# Fitting antibody side chains to a MarR family regulator

A glutamate sat in a short loop of the target, a MarR family transcriptional regulator from Halobacteria, placing a negative charge beside a greasy run of leucine, valine and leucine. An antibody Fv directed at this site was altered in successive trials, each made on the best design so far, called the parent sequence. All structures and all shifts in binding were computed, and none was checked by experiment.

Target sequence: MTDSNDEPEWLTDTDKDVLRVLGTELVLSPSIIAENTDHSRVSISRRLNTLQAGGLVEKVDRGKYRITYDGFEIVSEPAETPDDISPDE

Starting antibody: VH: QVQLVESGPALVKPTQTLTLTCSFSGFSLDINNVGISWIRQPPGKALEWLALIYGFGIKVYSSSLKTRLTISKDTSKSQVVLTMTNMDPVDTATYYCAREERLSPSFKYAFDLWGRGTLVTVSS VL: QPVLTQPPSASGTPGQRVTISCSGSSSNIAERGRSWYQQVPGTAPKLLIYGDDERPSGVPDRFSGSKSATSASLAISGLQSEDEADYYCAAFDRTSSEYGVFGGGTKLTVL

Predicted structure:
Amino acid sequence: MTDSNDEPEWLTDTDKDVLRVLGTELVLSPSIIAENTDHSRVSISRRLNTLQAGGLVEKVDRGKYRITYDGFEIVSEPAETPDDISPDE
Amino acid sequence: QVQLVESGPALVKPTQTLTLTCSFSGFSLDINNVGISWIRQPPGKALEWLALIYGFGIKVYSSSLKTRLTISKDTSKSQVVLTMTNMDPVDTATYYCAREERLSPSFKYAFDLWGRGTLVTVSS
Amino acid sequence: QPVLTQPPSASGTPGQRVTISCSGSSSNIAERGRSWYQQVPGTAPKLLIYGDDERPSGVPDRFSGSKSATSASLAISGLQSEDEADYYCAAFDRTSSEYGVFGGGTKLTVL
């Protein structure tokens, strides 16, 4: 099966967690992002640099980040669940 | 029907902890751009935002009330719960829950759905 | 922290046009736009305008919004007695310390 999700190949699980937190479109610091994931602040800060270089987040001030439109599109993709769909299937 | 309904005590004594439940129906809270906020309005006064939770658990609190507030959700029960500690008569207000949803792809947000509100009186 | 300032009251006669101002902004608030809510006494607020000038389905077109760099305005044309209510502007300051900001409200009286 060819899966055509548009996420970049370099995207790690940590990156996906960062993008989901920032998918709220809040302007957040690395510390607050870390509080809302299972990752250390150091790990979050490192991935924010990569995500920024990849165009998926932007730095809006010192220590303040938000998601870009491209980053938001990655986290807005429908979840794929096996056959366990909510009622009315 | 898309709706929100607040429930909780009508009367609370000073120092007690208030627990409010927002029961929602007709939409999912499992997506990352839909959230539920709590907003209060003291009698004859302005609306004051308290706290927000998004579907996957991101929480934001009013800076002046952060130490007294906890927001949580149970999406299997379609409920959002707010607790507020150390209640005082100045906290007497109607408490609303409201849905926030992104209303366009250009990051426009509004409280597009409100509950009817529940009056909480804090009195000895 | 941004403060949204509204006049505490406004009035008009049926058929007139009334405007209610909402002053205060930051670059973050201006980017997200402001929203307007109508609250008939004894009821919950209802969304009238979002994104400074967008009207949701079911809101009459005599309600309109506009903006400048530092303020937003709600305009009600063809004023009707049913428009007598409190009106709140709100903005979404999406920094981590404060999410939603409401103005103090404007009581509109229809004479």
């Amino acid at each position: 099966m060819t899966d055509s999700n548009d996420e970049p190949e370099w995207l790690t699980d940590t990156d996906k967690d960062v993008l989901r937190v920032l998918g709220t479109e809040l302007v957040l610091s690395p510390s607050i992002i870390a509080e809302n994931t299972d990752h250390s602040r150091v790990s979050i800060s490192r991935r924010l640099n990569t995500l920024q270089a990849g165009g998926l987040v932007e730095k809006v001030d010192r220590g303040k980040y938000r998601i870009t439109y491209d980053g938001f599109e990655i986290v807005s993709e429908p979840a794929e669940t096996p056959d366990d769909i909510s009622p009315d299937e | 029907q898309v709706q929100l309904v607040e429930s909780g005590p009508a009367l609370v004594k000073p120092t007690q902890t208030l627990t409010l439940t927002c029961s929602f129906s007709g939409f999912s809270l499992d997506i990352n751009n839909v959230g539920i906020s709590w907003i209060r309005q003291p009698p004859g006064k302005a609306l004051e935002w308290l706290a927000l939770i998004y579907g996957f658990g991101i929480k934001v609190y009013s800076s002046s009330l952060k130490t007294r507030l906890t927001i949580s959700k149970d999406t299997s029960k379609s409920q959002v719960v707010l607790t507020m500690t150390n209640m005082d008569p100045v906290d007497t207000a109607t408490y609303y829950c409201a849905r926030e949803e992104r209303l366009s792809p250009s990051f426009k947000y509004a409280f597009d759905l409100w509950g009817r509100g529940t009056l909480v009186t804090v009195s000895s | 922290q941004p403060v949204l300032t509204q006049p505490p009251s406004a009035s008009g006669t049926p058929g007139q046009r009334v405007t209610i101002s909402c002053s205060g902004s930051s670059s973050n608030i201006a980017e997200r736009g402001r929203s307007w809510y109508q609250q008939v006494p004894g009821t919950a607020p209802k969304l009238l305008i979002y994104g400074d000038d967008e009207r949701p389905s079911g809101v009459p077109d005599r309600f309109s919004g506009s903006k400048s760099a530092t303020s937003a305005s709600l305009a009600i044309s063809g004023l009707q007695s049913e428009d007598e209510a409190d009106y709140y502007c709100a903005a979404f300051d999406r920094t981590s310390s404060e999410y939603g900001v409401f103005g103090g409200g404007t009581k509109l009286t229809v004479l």

Numbering is sequential along each chain, with antibody residues marked VH or VL.

## CDR-H2 and the surrounding loops

Trial 1 paired VH I58→K with VL E31→Y and was predicted to bind worse. The isoleucine had rested against target V21, T24 and N36, while the glutamate had formed a salt bridge with target R66. The variant could not be placed reliably, so its contacts were unknown. Putting a charge beside a valine or removing the salt bridge could each have been costly.

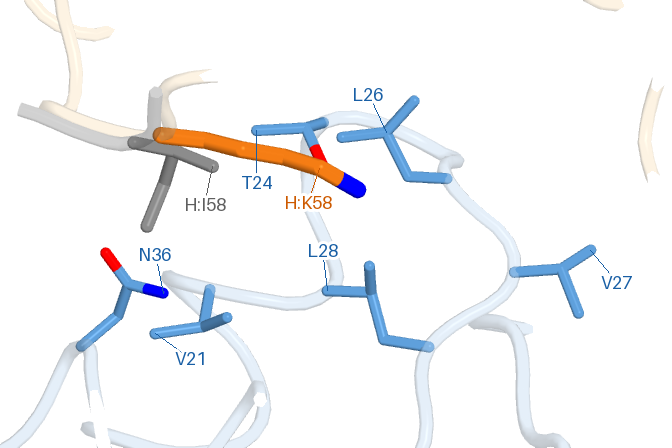
VH I58→K on the parent's pose, with the old side chain gray, the new one orange, and target residues including V21, T24 and N36 blue. The close-ups each come from a single predicted structure, whose polar contacts are dashed; only those that persist from model to model count as bonds in the text.

In trial 2, the lone swap VH F56→Y left predicted binding about the same, and the parent sequence stayed. Phenylalanine had lain against target R20, whereas tyrosine only grazed it. Elsewhere, VH L52 gained contact with target L26, perhaps offsetting that loss.

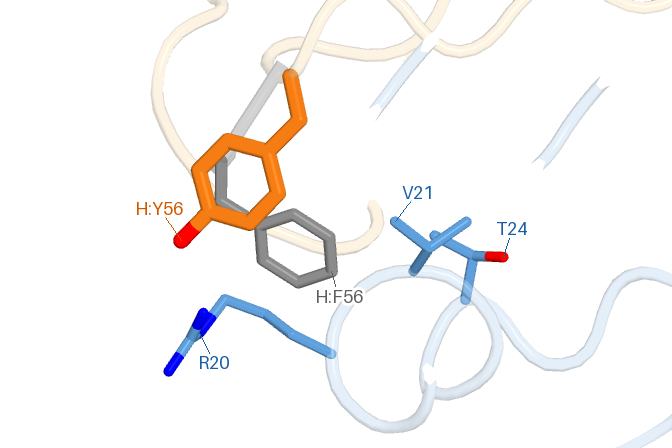
VH F56→Y beside target R20, V21 and T24.

Trial 3 combined VH N33→G, F56→Y and F107→I with VL T95→S, and predicted binding was again essentially unchanged. In a shifted pose, VH G33 lost a faint contact with target F72, and VH Y56 left target R20. VH I107 still leaned on target E25, and VL S95 brushed target V27 and K64. The R20 contact thus seemed dispensable, but none of these swaps was kept.

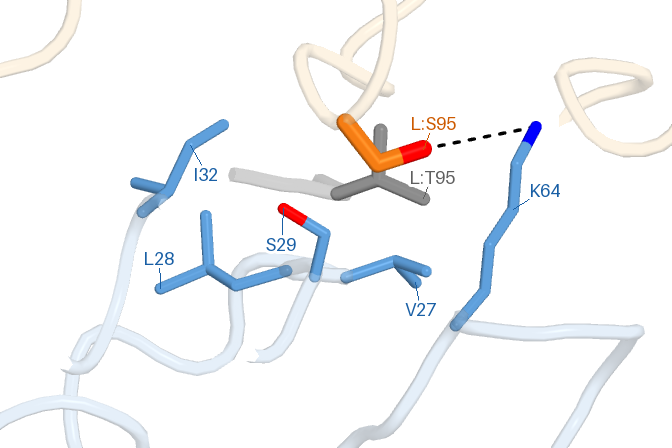
VL T95→S near target V27, L28, S29, I32 and K64.

## Around the target's glutamate loop

With VH Y109→L and VL R94→K, trial 4 was predicted to bind worse. The tyrosine had both touched and hydrogen-bonded target E25. The arginine had bonded to the backbone of target T24, E25 and V27 and lain against L26. No dependable pose emerged, but leucine's side chain cannot hydrogen-bond and lysine lacks arginine's broad array of donors, so either swap may have loosened the hold on this loop.

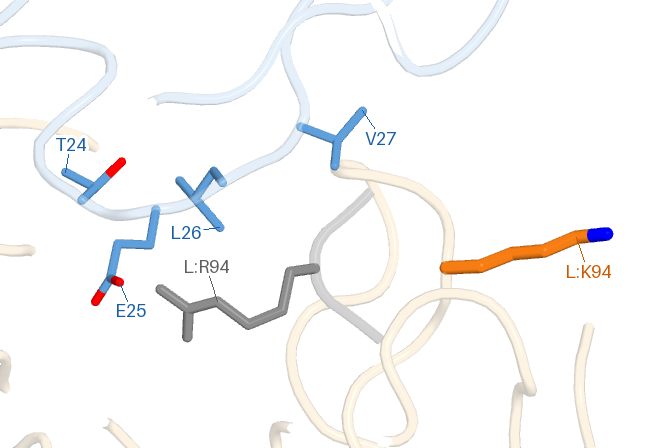
VL R94→K on the parent's pose, with target T24, E25, L26 and V27.

Trial 5, VH N32→D with VH Y54→N, was also predicted to bind worse. The original asparagine had skimmed the target around G23 and F72, and the tyrosine had covered target T24 and L26. Losing that aromatic cover was a plausible cause, although the variant's placement was uncertain and the added charge could also have mattered.

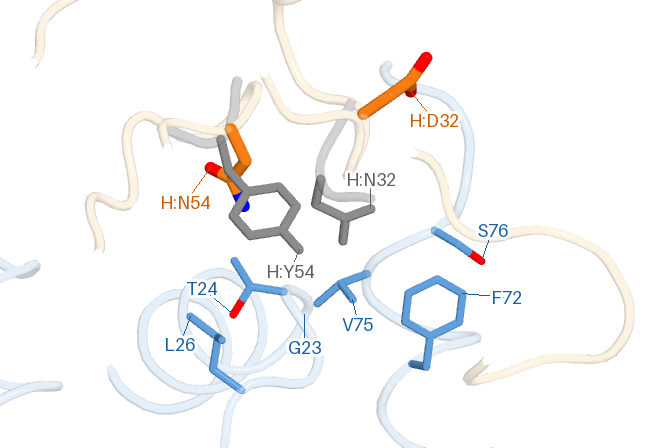
VH N32→D and Y54→N on the parent's pose, near target G23, T24, L26 and F72.

Trial 6 brought together VH N33→T, I58→V and F107→Y with VL N28→D, and was predicted to bind better. VH T33 settled against target F72, which asparagine had only brushed. VH V58 kept target V21 and T24 but gave up N36. VH Y107 lost the contact with target E25, and VL position 28 made no lasting contact before or after.

As the pose moved, VH Y109 gained a hydrogen bond to the backbone of target T24, while VL R94 lost its own bond there and its contact with target L26. Threonine's methyl group may have suited the target's aromatic ring, but no swap was tested alone. All four entered the parent sequence.

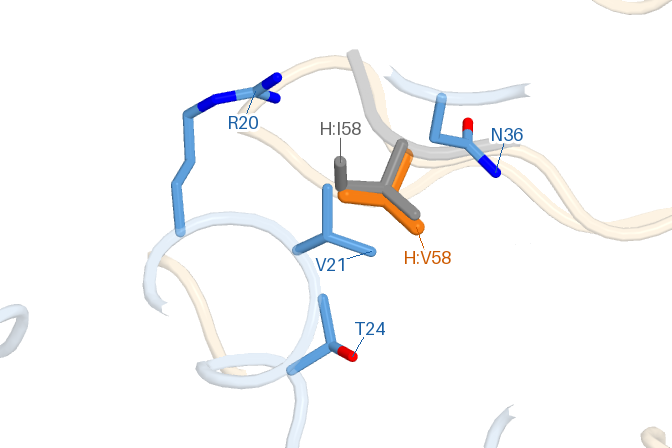
VH I58→V in the variant's pose, with target R20, V21, T24 and N36.

## CDR-H3 and its neighbors

Trial 7 introduced VH Y54→D, Y107→H and Y109→S with VL R32→Y, and was predicted to bind far worse. The short VH D54 hardly reached target T24 and lost L26, while VH S109 lost the bonds to target T24 and E25. VL Y32 gave up a hydrogen bond to the backbone of target E25, and in the altered pose the salt bridge from VH R102 to that glutamate broke. A new bond from VH H107 to target E25 and the removal of a positive charge near target R66 apparently could not compensate.

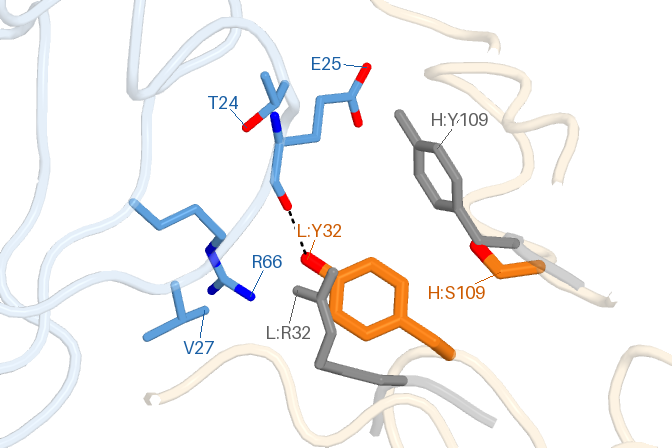
VL R32→Y and VH Y109→S with target T24, E25, V27 and R66.

The swaps of trial 8, VH N32→L and Y109→H with VL E31→Q and D93→I, gave a variant predicted to bind worse. The pose changed and several contacts appeared: VH L32 met target G23 and F72, VL Q31 hydrogen-bonded target R66, and VL R94 reached target V27, which VL I93 no longer brushed. However, VH positions 32 and 109 lost their bonds to the backbone of target G23 and T24, and the histidine kept only a hydrogen bond to target E25. Those backbone bonds may have been worth more than the gains.

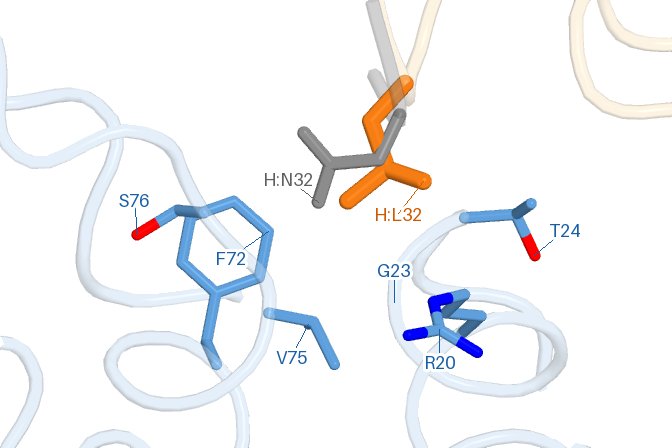
VH N32→L among target residues including G23, T24 and F72.

Trial 9 carried VH T33→Y and V58→H with VL F92→I and D93→Y. It was predicted to bind far worse. The two small VH residues had fitted against target F72, V21 and T24, while the VL pair had only grazed target L26 and V27. Larger rings may have crowded the interface, but there was no trustworthy pose to show it.

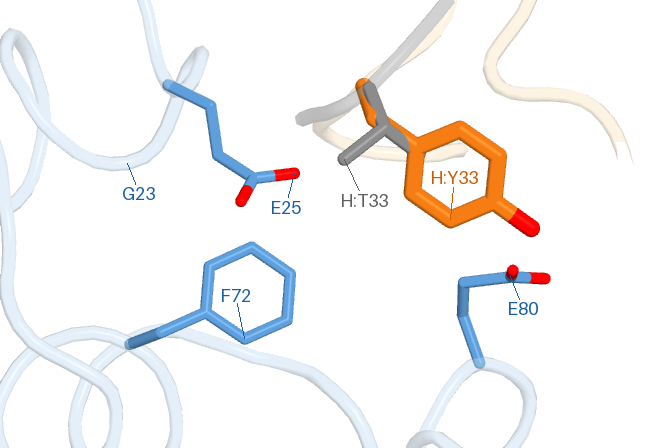
VH T33→Y on the parent's pose, with target G23, E25, F72 and E80.

In trial 10, VH R102→Y alone was predicted to bind far worse. Arginine had formed a salt bridge with target E25. Tyrosine still touched and hydrogen-bonded that glutamate, but the pose shifted and VH Y109 no longer rested against it. This isolated swap suggested that a neutral hydrogen bond was a poor substitute for positive charge here.

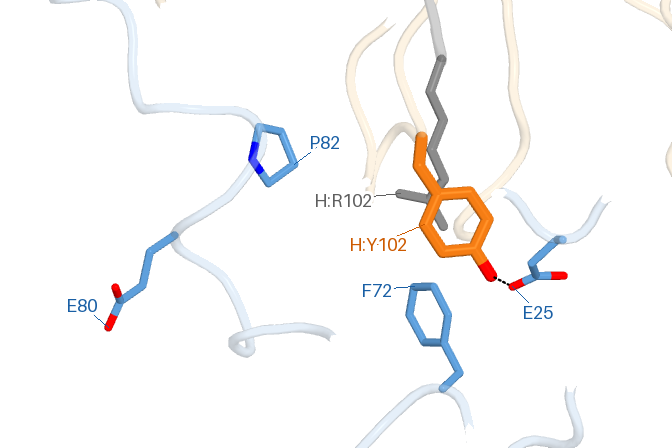
VH R102→Y with target E25, F72, E80 and P82.

## CDR-L3 and the hydrophobic run

Trial 11 made the single swap VL R94→I and was predicted to bind better. Although well connected in the starting design, the arginine had no stable target contact in the current parent sequence. Isoleucine nestled against target V27, and VH R102 picked up target F72. A branched hydrocarbon probably suited this nonpolar stretch better than an unengaged charge, and the swap was carried forward.

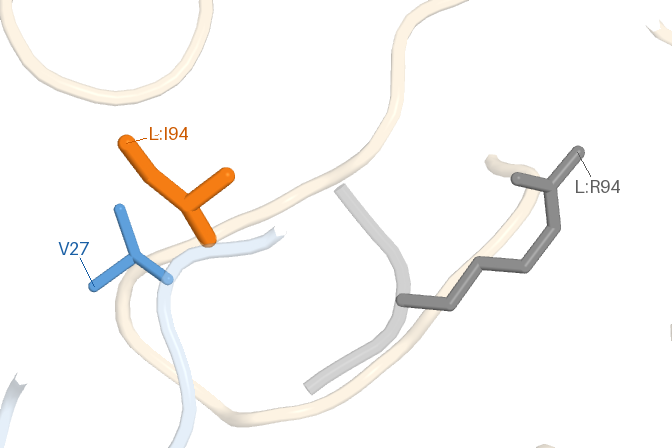
VL R94→I in the variant's pose, beside target V27.

Trial 12 joined VH F56→I to VL T95→N, S96→G and Y99→G, and was predicted to bind worse. VH I56 kept target R20 and added T24, while VL N95 lightly touched target D61 as well as K64. VL positions 96 and 99 stayed unengaged. These contacts did not explain the loss, though two glycines might have loosened the loop and encouraged the accompanying change in pose.

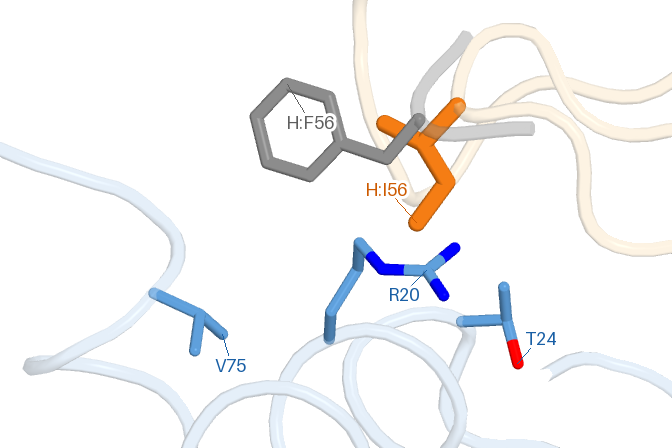
VH F56→I with target R20, T24 and V75.

For trial 13, VL T95→D and Y99→W produced a design predicted to bind worse. Aspartate, like threonine, merely skimmed target K64 and formed no salt bridge. Tryptophan reached target L26, but the pose moved, VL R32 lost that same leucine, and VH R102 lost target F72. The bulky ring may have gained its contact at its neighbors' expense.

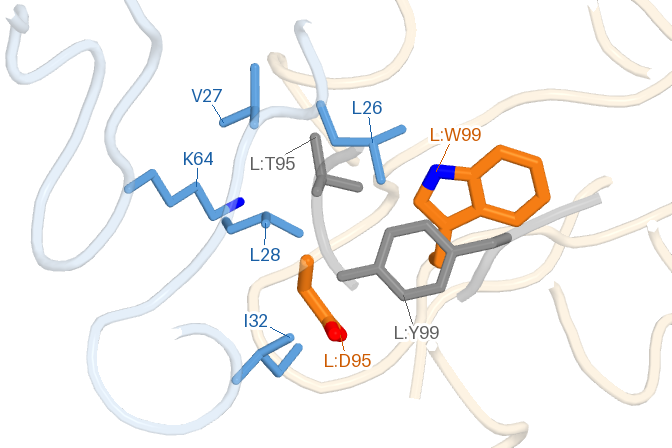
VL T95→D and Y99→W with target L26, V27, L28, I32 and K64.

## Charged residues across the site

Trial 14, VH Y109→K with VL Y99→N, was predicted to bind far better. Lysine kept the hydrogen bond to the backbone of target T24 and lay along E25 and L26, though tyrosine's hydrogen bond to E25 was lost. VL position 99 had no steady partner before or after. VH N32 gained target T24 and a bond to the backbone of R20, and VH T33 gained target E25. Meanwhile VH F56, VH R102 and VL R32 let go of target R20, F72 and L26, respectively.

A flexible, positive side chain plausibly suited a glutamate flanked by leucine, although the lysine formed no modelled salt bridge and its effect could not be separated from the asparagine's. Both swaps joined the parent sequence.

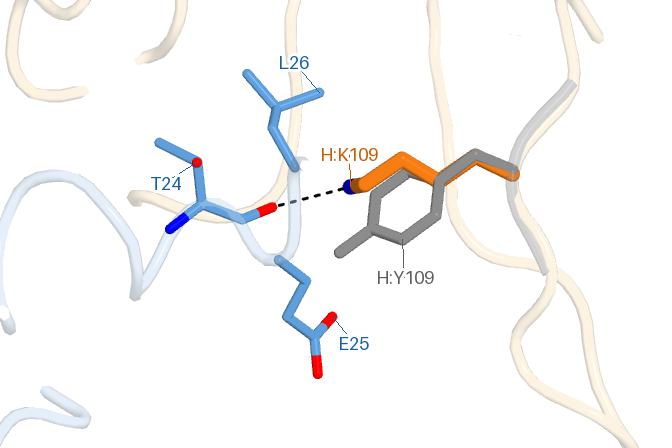
VH Y109→K in the variant's pose, with target T24, E25 and L26.

Trial 15 combined VH G57→L and K109→E with VL S27→T and D28→N, and was predicted to bind far worse. VH E109 lost target T24 and L26 and scarcely met E25, consistent with repulsion between like charges. VL D28 had by now formed a salt bridge with target K64, which asparagine traded for contact with target V27. VL T27 touched target D61 without serine's hydrogen bond, and VH position 57 still only grazed target N36. In the shifted pose, VL T95 gained target S29, but VH N32 lost its bond to target R20. The parent sequence was retained.

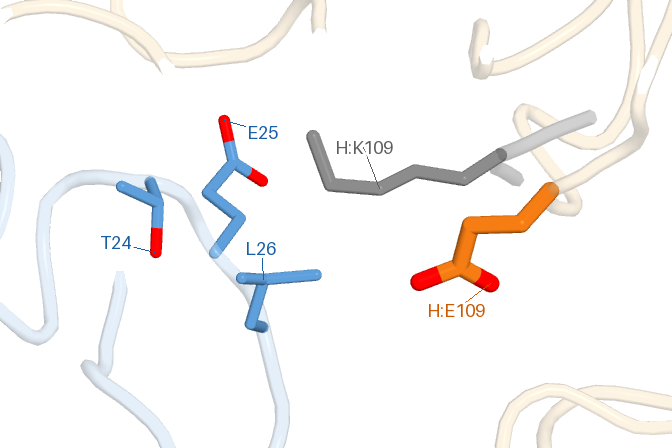
VH K109→E with target T24, E25 and L26.

## The whole interface

The best design came from trial 14 and was predicted to bind far better than the start, with a confidently modelled interface. It carried VH N33→T, I58→V, F107→Y and Y109→K, together with VL N28→D, R94→I and Y99→N.

Final antibody: VH: QVQLVESGPALVKPTQTLTLTCSFSGFSLDINTVGISWIRQPPGKALEWLALIYGFGVKVYSSSLKTRLTISKDTSKSQVVLTMTNMDPVDTATYYCAREERLSPSYKKAFDLWGRGTLVTVSS VL: QPVLTQPPSASGTPGQRVTISCSGSSSDIAERGRSWYQQVPGTAPKLLIYGDDERPSGVPDRFSGSKSATSASLAISGLQSEDEADYYCAAFDITSSENGVFGGGTKLTVL

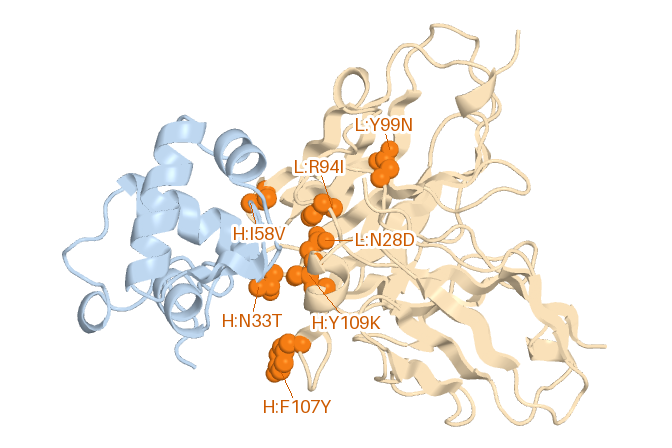
The final complex, with the target pale blue, the antibody pale orange and the side chains changed from the start as orange spheres.

The predictions favored positive charge around target E25, most clearly arginine at VH 102, accompanied by lysine at VH 109. They also favored nonpolar cover beside it: isoleucine at VL 94, which ended against target L26 and L28, and tyrosine at VH 54 over target T24 and L26. On the less direct evidence of combined swaps, they preferred compact side chains at VH 33 and 58, donors to the target backbone at VH 32 and VL 32, and acidic residues at VL 28 and 31 facing target K64 and R66.

They argued against removing the charge at VH 102 and, more tentatively, against an acid at VH 109, short polar residues at VH 54, large rings at VH 33 or 58, and tryptophan or added glycines in CDR-L3.